Side-chain replacements in a nanobody designed against a KTSC domain protein

The target is a KTSC domain-containing protein from Photobacterium.

Target sequence: MIDWVIVSSDLIKKIGHDVTNDCLYIDFSQRDEYEVYANVSLYAFYHFSLATSIDEYYQQVIRSSYSLKH

Starting nanobody sequence: QVQLAETGGGLVQPGGARTLSCAASESIFKFLLLGWYRQAPGKPRELVAEIFIVGITNYGDSLKGRFTISRDNAANTVNLQMNNLAPEDTALYYCNARGIRGGIAYIYWGQGTQVTVSS

The two are predicted to dock like this:
Amino acid sequence: MIDWVIVSSDLIKKIGHDVTNDCLYIDFSQRDEYEVYANVSLYAFYHFSLATSIDEYYQQVIRSSYSLKH
Amino acid sequence: QVQLAETGGGLVQPGGARTLSCAASESIFKFLLLGWYRQAPGKPRELVAEIFIVGITNYGDSLKGRFTISRDNAANTVNLQMNNLAPEDTALYYCNARGIRGGIAYIYWGQGTQVTVSS
């Protein structure tokens, strides 16, 4: 089961975490397909979902620190 | 409507110590992340310390182990112990509380408490 959090962002509508597989899901405002990142702990998910700038965290941390699975 | 009340600011001598405390007015949100930020005149607001509900902590790079954050989950309070204070620590210190309720992220800020370290 994916736990979704709606975030305040122009780029991203919501982010989700699948605790069973440690996968991060990103649902973008202007795209129909999710990005899925591997090996994202629940802590990393909370750090992202609660960031003061969701868009900056995505660009500078998520994209550079984790492997895109899908 | 969550209110954050900071206490413990004031004037302190160099080398001195001070404890800041912040209490949330409501416990209906699970605050996953509590923290302290500071802003000196003419500088951007920077992270001082943050603590997750499970006790994991992060500290700002400039603090060199002089500050310790703790939280009391039953009381919805967060404390910042500051040791060996220097004039560069002079700033307005803000309490911050962040949580998720009903799948929505919420972020709350206090009004700030001034800490002034005399030169």
């Amino acid at each position: 089961m994916i736990d979704w959090v709606i975030v305040s962002s122009d780029l991203i509508k919501k982010i989700g975490h699948d605790v069973t597989n440690d996968c991060l899901y990103i649902d973008f405002s202007q795209r129909d397909e999710y990005e899925v990142y591997a090996n994202v702990s629940l802590y990393a998910f909370y750090h992202f979902s609660l960031a003061t700038s969701i868009d900056e965290y995505y660009q500078q941390v998520i994209r550079s620190s984790y492997s895109l699975k899908h | 409507q969550v209110q954050l009340a900071e206490t413990g600011g004031g004037l302190v001598q160099p080398g001195g110590a001070r404890t800041l405390s912040c209490a949330a007015s409501e416990s209906i949100f699970k605050f996953l992340l509590l923290g302290w930020y500071r802003q000196a005149p003419g500088k951007p607001r920077e992270l001082v310390a943050e603590i997750f509900i499970v006790g994991i902590t992060n500290y700002g790079d400039s603090l060199k182990g002089r500050f310790t954050i703790s939280r009391d989950n039953a009381a919805n309070t967060v404390n910042l112990q500051m040791n060996n204070l220097a004039p560069e620590d002079t700033a307005l210190y803000y309490c911050n509380a962040r949580g998720i309720r009903g799948g929505i992220a919420y972020i709350y800020w206090g009004q700030g408490t001034q800490v002034t370290v005399s030169s």

All structures and binding effects here are computed rather than measured, so experiments might tell a different story.

1. The L32S change, in the binder's CDR1 (numbered sequentially along the chain), seems to hurt predicted binding. The parent, meaning the best design so far, is here the starting nanobody, and neither it nor the candidate can be placed reliably on the target. Serine trades leucine's branched hydrocarbon for a small hydroxyl group, so a loss of nonpolar surface is a possible cause, though no contact confirms it.

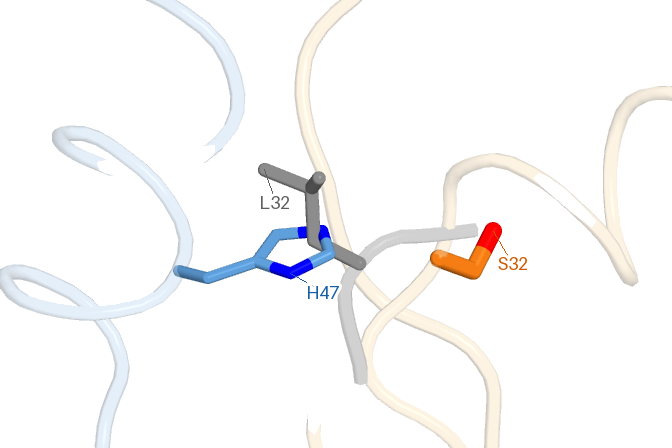
L32S near target His47, with the old binder laid onto the new pose, the old side chain in gray, the new one in orange and the target residue in blue. Here and below, any dashes link polar atoms that lie close in one sampled model; the text follows the consensus of the predictions, so the two can differ.

2. In predicted binding, the candidate with I56G in CDR2 and R101E in CDR3 is essentially unchanged. One replacement removes a bulky side chain and the other reverses a charge, yet the binder's position remains as uncertain as before. Neither is carried forward.

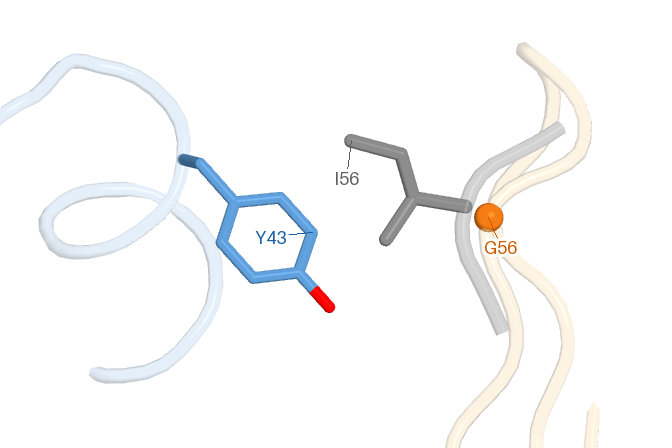
The binder's I56G replacement, shown with target Tyr43.

3. Where I107S is made in CDR3, the binder's computed affinity is roughly preserved. No dependable binding mode emerges with either the hydrophobic or the polar residue, so the tie says little about what this position prefers. The parent keeps Ile107.

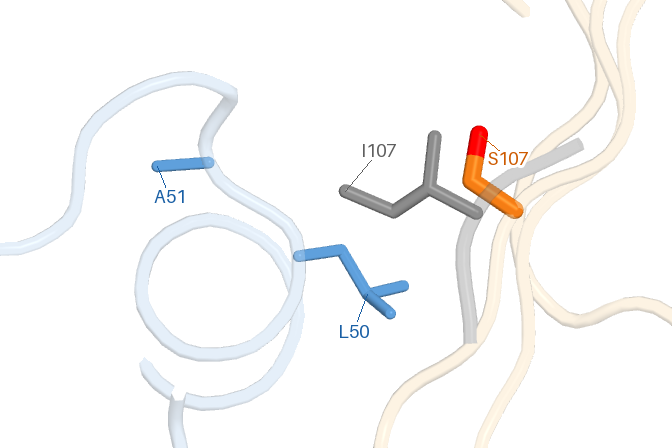
The binder's I107S replacement, shown with target Leu50 and Ala51.

4. Modeling suggests that I100T, in CDR3, loosens binding relative to the parent. Threonine keeps isoleucine's branch near the backbone but is shorter and more polar, which hints that size or hydrophobicity matters here. Both complexes are too uncertain to identify a partner on the target, and Ile100 stays.

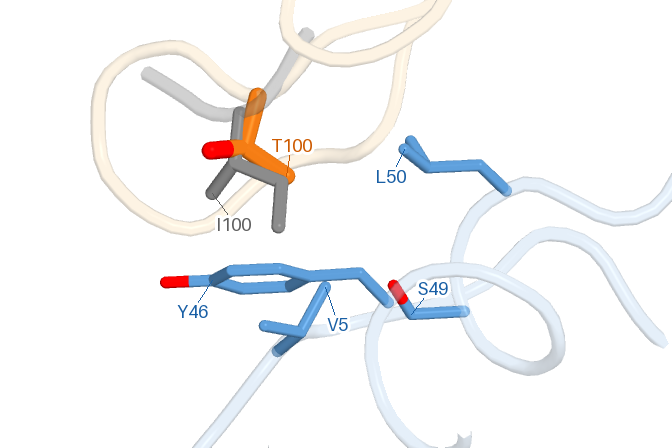
The binder's I100T replacement, shown with target Val5, Tyr46, Ser49 and Leu50.

5. The L32G candidate is expected to lose affinity for the target. Again there are no trustworthy contacts to compare. Glycine removes the side chain altogether and makes the backbone more flexible. Since serine also fares worse, the simplest inference is that leucine's nonpolar bulk is useful in CDR1, and the parent retains it.

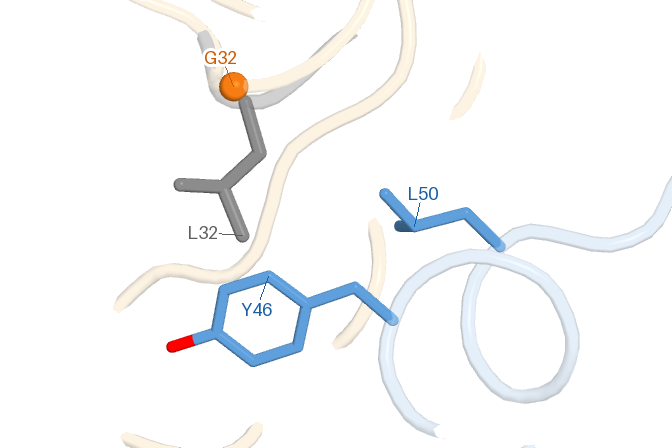
The binder's L32G replacement, shown with target Tyr46 and Leu50.

6. Together, N58G in CDR2 and G99L in CDR3 seem to hurt modeled binding. The pair gives one loop a flexible glycine and takes one from the other. The binder has no settled orientation before or after, so contacts offer no explanation and neither replacement can be singled out. Both are dropped.

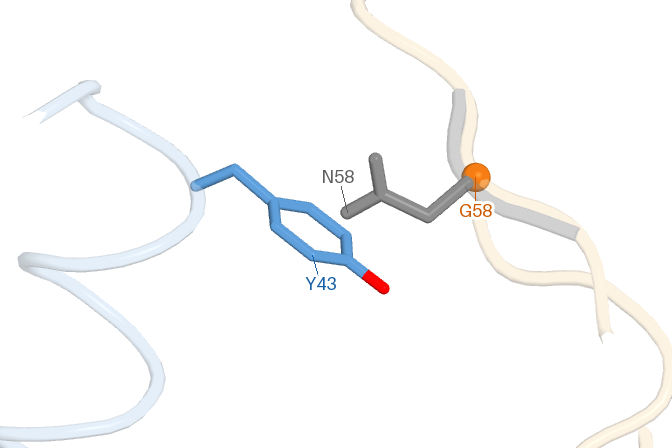
The binder's N58G replacement and target Tyr43, with the old binder laid onto the new pose.

7. As for binding, the candidate with L33F, F52M and R98Q is predicted to be impaired. It adds an aromatic ring to CDR1, exchanges a ring for a flexible chain in CDR2 and removes a positive charge from CDR3. These effects cannot be separated, and neither complex is well defined. The starting nanobody remains the parent.

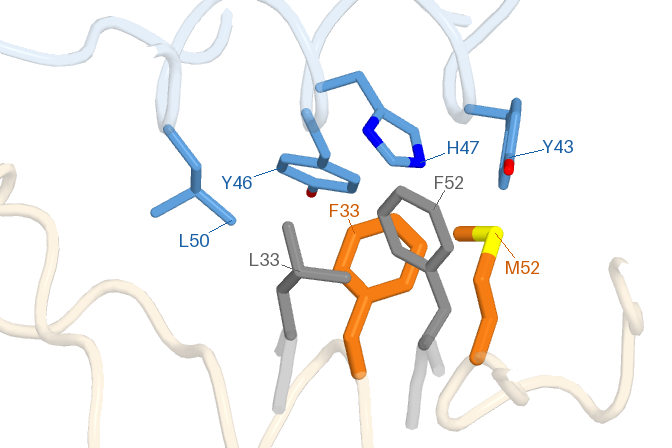
The binder's L33F and F52M replacements, shown with target Tyr43, Tyr46, His47 and Leu50.

8. Where F52L and V54N in CDR2 and G99T in CDR3 are made together, predicted affinity climbs sharply. For the first time the nanobody takes a well-defined position, against a target helix. Binder Leu52 rests on target His47, binder Asn54 lies against target Tyr43, and binder Thr99 just grazes target Leu50. Spaced three or four apart, these target residues line one face of the helix.

Leucine may fit that face more easily than a broad phenyl ring, asparagine's flat amide can lie against a tyrosine, and threonine may stiffen CDR3. None can take the credit alone. All three are carried forward in the new parent.

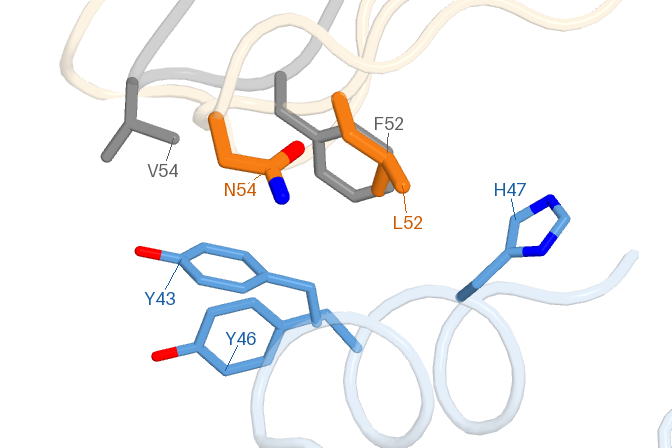
The binder's F52L and V54N replacements, shown with target Tyr43, Tyr46 and His47.

9. The modeled complex suggests that R98H, in CDR3, greatly loosens binding compared with this parent. Binder Arg98 both leans on target Leu50 and hydrogen-bonds to its backbone, whereas with histidine the binder can no longer be placed reliably. Arginine suits this double role, having a long hydrocarbon stem that ends in hydrogen-bond donors. Histidine probably lacks the reach, and Arg98 is retained.

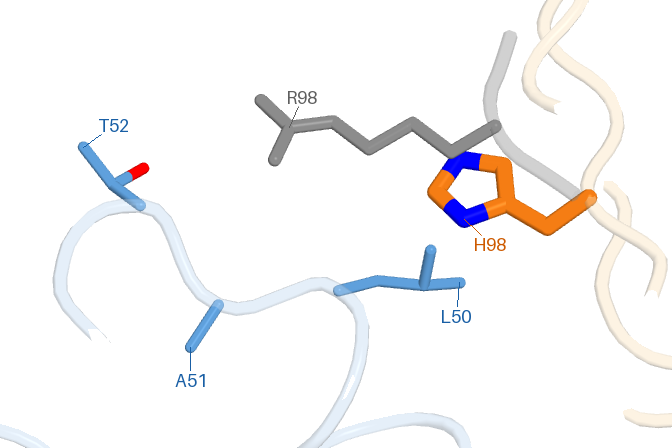
The binder's R98H replacement, shown with target Leu50, Ala51 and Thr52.

10. The candidate with L32F in CDR1 and I53P in CDR2 is expected to lose much of its affinity. In the parent, binder Leu32 nestles against target Tyr46 and Leu50, and binder Ile53 against target Tyr43. The candidate has no clear binding mode. Phenylalanine could crowd the helix and proline could distort CDR2, but this pairing cannot distinguish the two. Neither is kept.

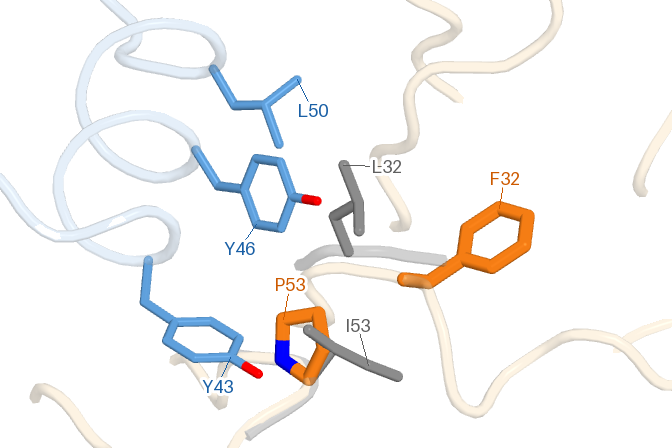
The binder's L32F and I53P replacements with target Tyr43, Tyr46 and Leu50, the candidate laid onto the parent's pose.

11. The L32F change alone seems to hurt predicted binding severely. The fit of binder Leu32 against target Tyr46 and Leu50 again gives way to an uncertain complex. Phenylalanine is thus enough to produce a large loss, which leaves the effect of I53P unknown. Serine and glycine fare poorly here in the starting nanobody, so the position appears to call for a nonpolar side chain of about leucine's size and shape. Leu32 stays.

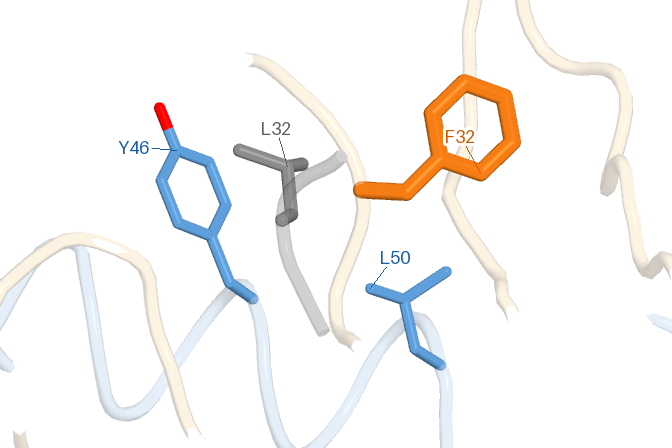
The binder's L32F replacement with target Tyr46 and Leu50, the candidate laid onto the parent's pose.

12. In computed binding, the N58V candidate is strongly impaired. This CDR2 position only brushes target His47, whether it holds asparagine or valine. Nearby, binder Leu52 gains packing against target Tyr43 while binder Ile53 loses it. Exchanging a polar amide for a branched hydrocarbon may shift the loop, but these modest contact changes do not account for so large a loss. The parent stands.

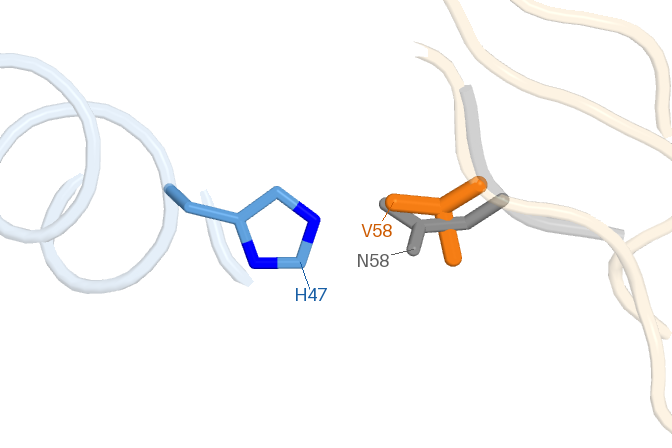
The binder's N58V replacement, shown with target His47.

13. Where L52P is made, the binder's modeled affinity falls steeply. Leucine lies against target His47, while proline makes no lasting contact with the target. Binder Leu33 also loses its packing against target Leu50, as does binder Ile53 against target Tyr43, and a new contact between binder Ile100 and target Tyr46 does not compensate. Proline restricts the backbone and has no amide hydrogen, so it may reshape CDR2 and disturb contacts beyond its own. Leu52 is kept.

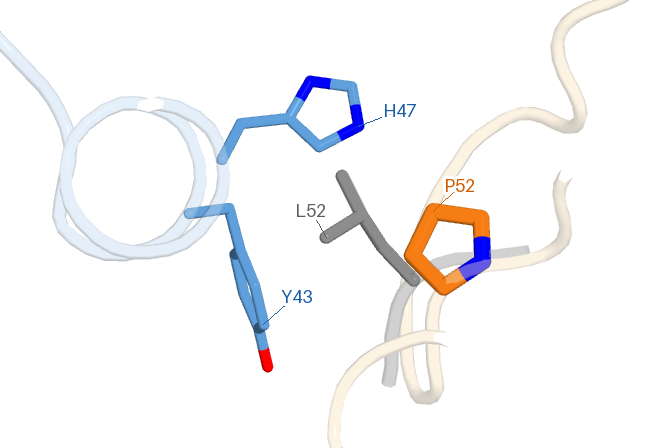
The binder's L52P replacement, shown with target Tyr43 and His47.

14. Modeling suggests that N54F greatly loosens binding relative to the parent. Binder Asn54 sits against target Tyr43, and with phenylalanine the whole arrangement becomes uncertain. Two aromatic rings can pair favorably, but only given room and a suitable angle. This spot seems to suit a compact polar side chain better, and Asn54 remains.

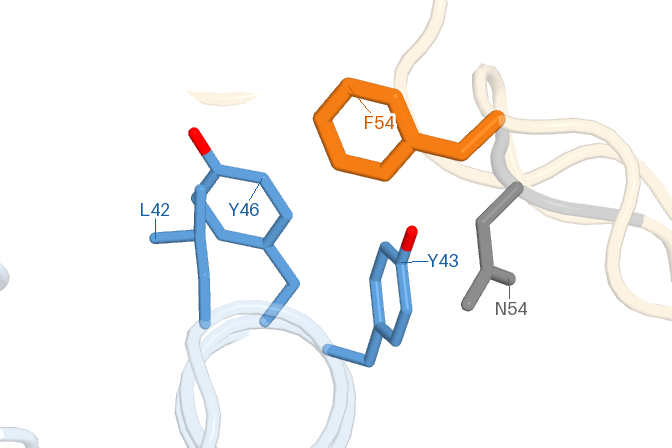
The binder's N54F replacement, shown with target Leu42, Tyr43 and Tyr46.

15. The candidate with K30S in CDR1 and G103A in CDR3 is expected to gain affinity for the target. Binder position 30 makes no persistent target contact as either lysine or serine. Binder position 103 forms a backbone-to-backbone hydrogen bond with Ile6, in a target strand, both before and after the replacement. What is new is that neighboring binder Ile104 packs against that same Ile6.

Alanine allows fewer backbone conformations than glycine and may steady the loop along the strand. However, K30S also removes a positive charge, and its share of the gain cannot be separated. Both replacements enter the new parent.

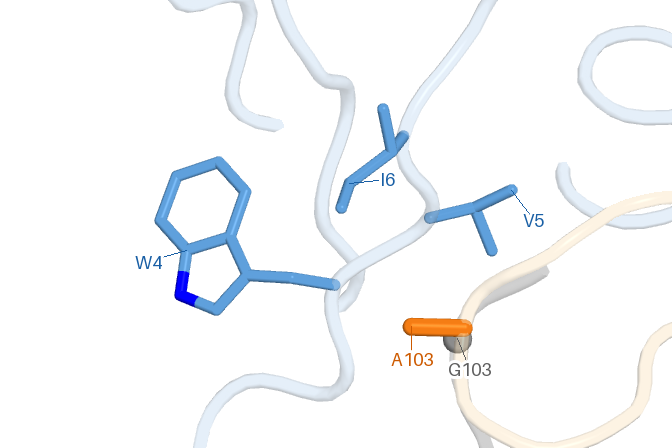
The binder's G103A replacement, shown with target Trp4, Val5 and Ile6.

16. The combination of L52S in CDR2 and I104V in CDR3 seems to hurt predicted binding badly. In the current parent, binder Leu52 makes only glancing contact with target Tyr43, and binder Ile104 lies against target Ile6. The candidate cannot be positioned with any certainty. Both replacements trim hydrocarbon, one at the helix and one at the strand, so lost nonpolar packing is a plausible cause, although either could be responsible. Both are discarded.

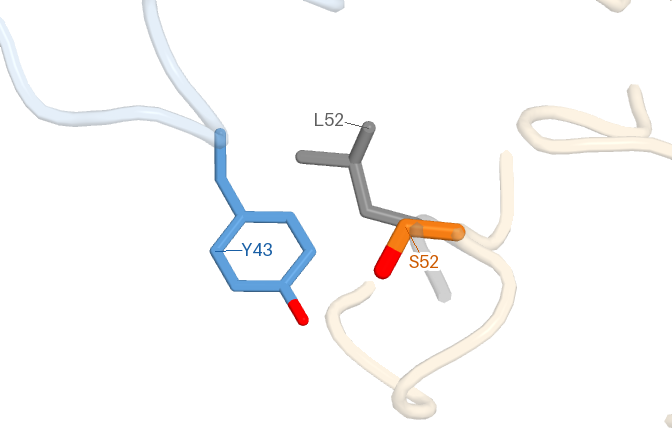
The binder's L52S replacement, shown with target Tyr43.

17. As for binding, the A105V candidate is predicted to be improved. Alanine at this CDR3 position only skims target Ser49 and Leu50, whereas valine packs against Leu50. Its two extra methyl groups probably fill space beside that nonpolar side chain. Elsewhere, binder Leu52 settles against target Tyr43 and binder Ile104 gives up its packing with target Ile6, so that particular contact appears dispensable. The replacement is kept.

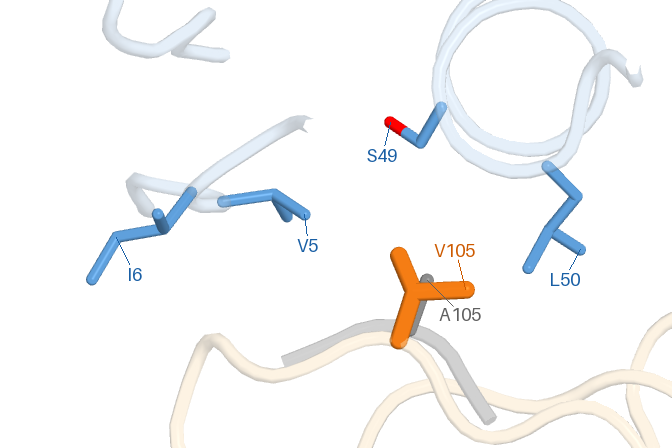
The binder's A105V replacement, shown with target Val5, Ile6, Ser49 and Leu50.

Candidate 17 is the best design overall. It carries K30S, F52L, V54N, G99T, G103A and A105V, has a well-defined modeled interface and is predicted to bind far better than the starting nanobody.

Final nanobody sequence: QVQLAETGGGLVQPGGARTLSCAASESIFSFLLLGWYRQAPGKPRELVAEILINGITNYGDSLKGRFTISRDNAANTVNLQMNNLAPEDTALYYCNARTIRGAIVYIYWGQGTQVTVSS

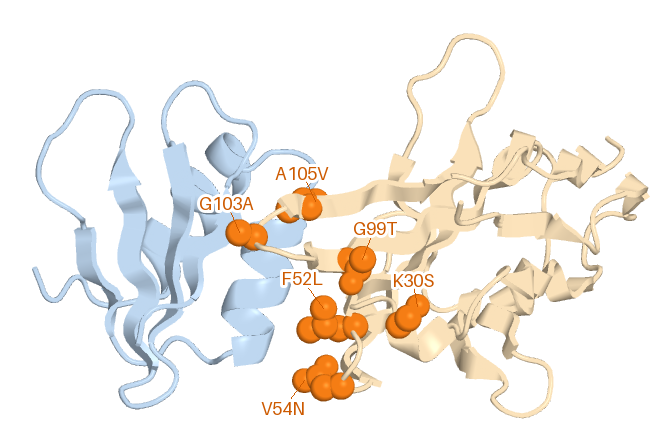
The whole final complex, with the target in pale blue, the binder in pale orange and the side chains that differ from the start as orange spheres.

The predictions favor a binder that covers the target's helical face, from Tyr43 to Leu50, mainly with medium-sized aliphatic side chains. Target Leu50 is the hub, surrounded by binder Leu32, Leu33, Arg98, Ile100 and Val105, with valine preferred to alanine at the last of these. Binder Leu32 also reaches target Tyr46, and binder Ile100 bridges to target Val5. In CDR2, Leu52, Ile53 and the compact, polar Asn54 gather around target Tyr43.

Hydrogen bonds complete the modeled site. The long side chain of binder Arg98 reaches target Thr52 and the backbone of target Leu50, binder Glu50 pairs with target His47, and the backbone of binder Ala103 bonds to that of target Ile6. Binder Glu50 is never varied, so its importance rests on the modeled structure alone.

The predictions disfavor phenylalanine at binder positions 32 and 54, proline at 52, histidine at 98 and valine at 58, even though that last position hardly meets the target. Smaller, less hydrophobic residues at 32 and 100 also fare worse, although they are tried only in the poorly defined starting complex. On the whole, predicted binding is best served by nonpolar side chains sized to fit the helix, with the hydrogen bonds around them left intact.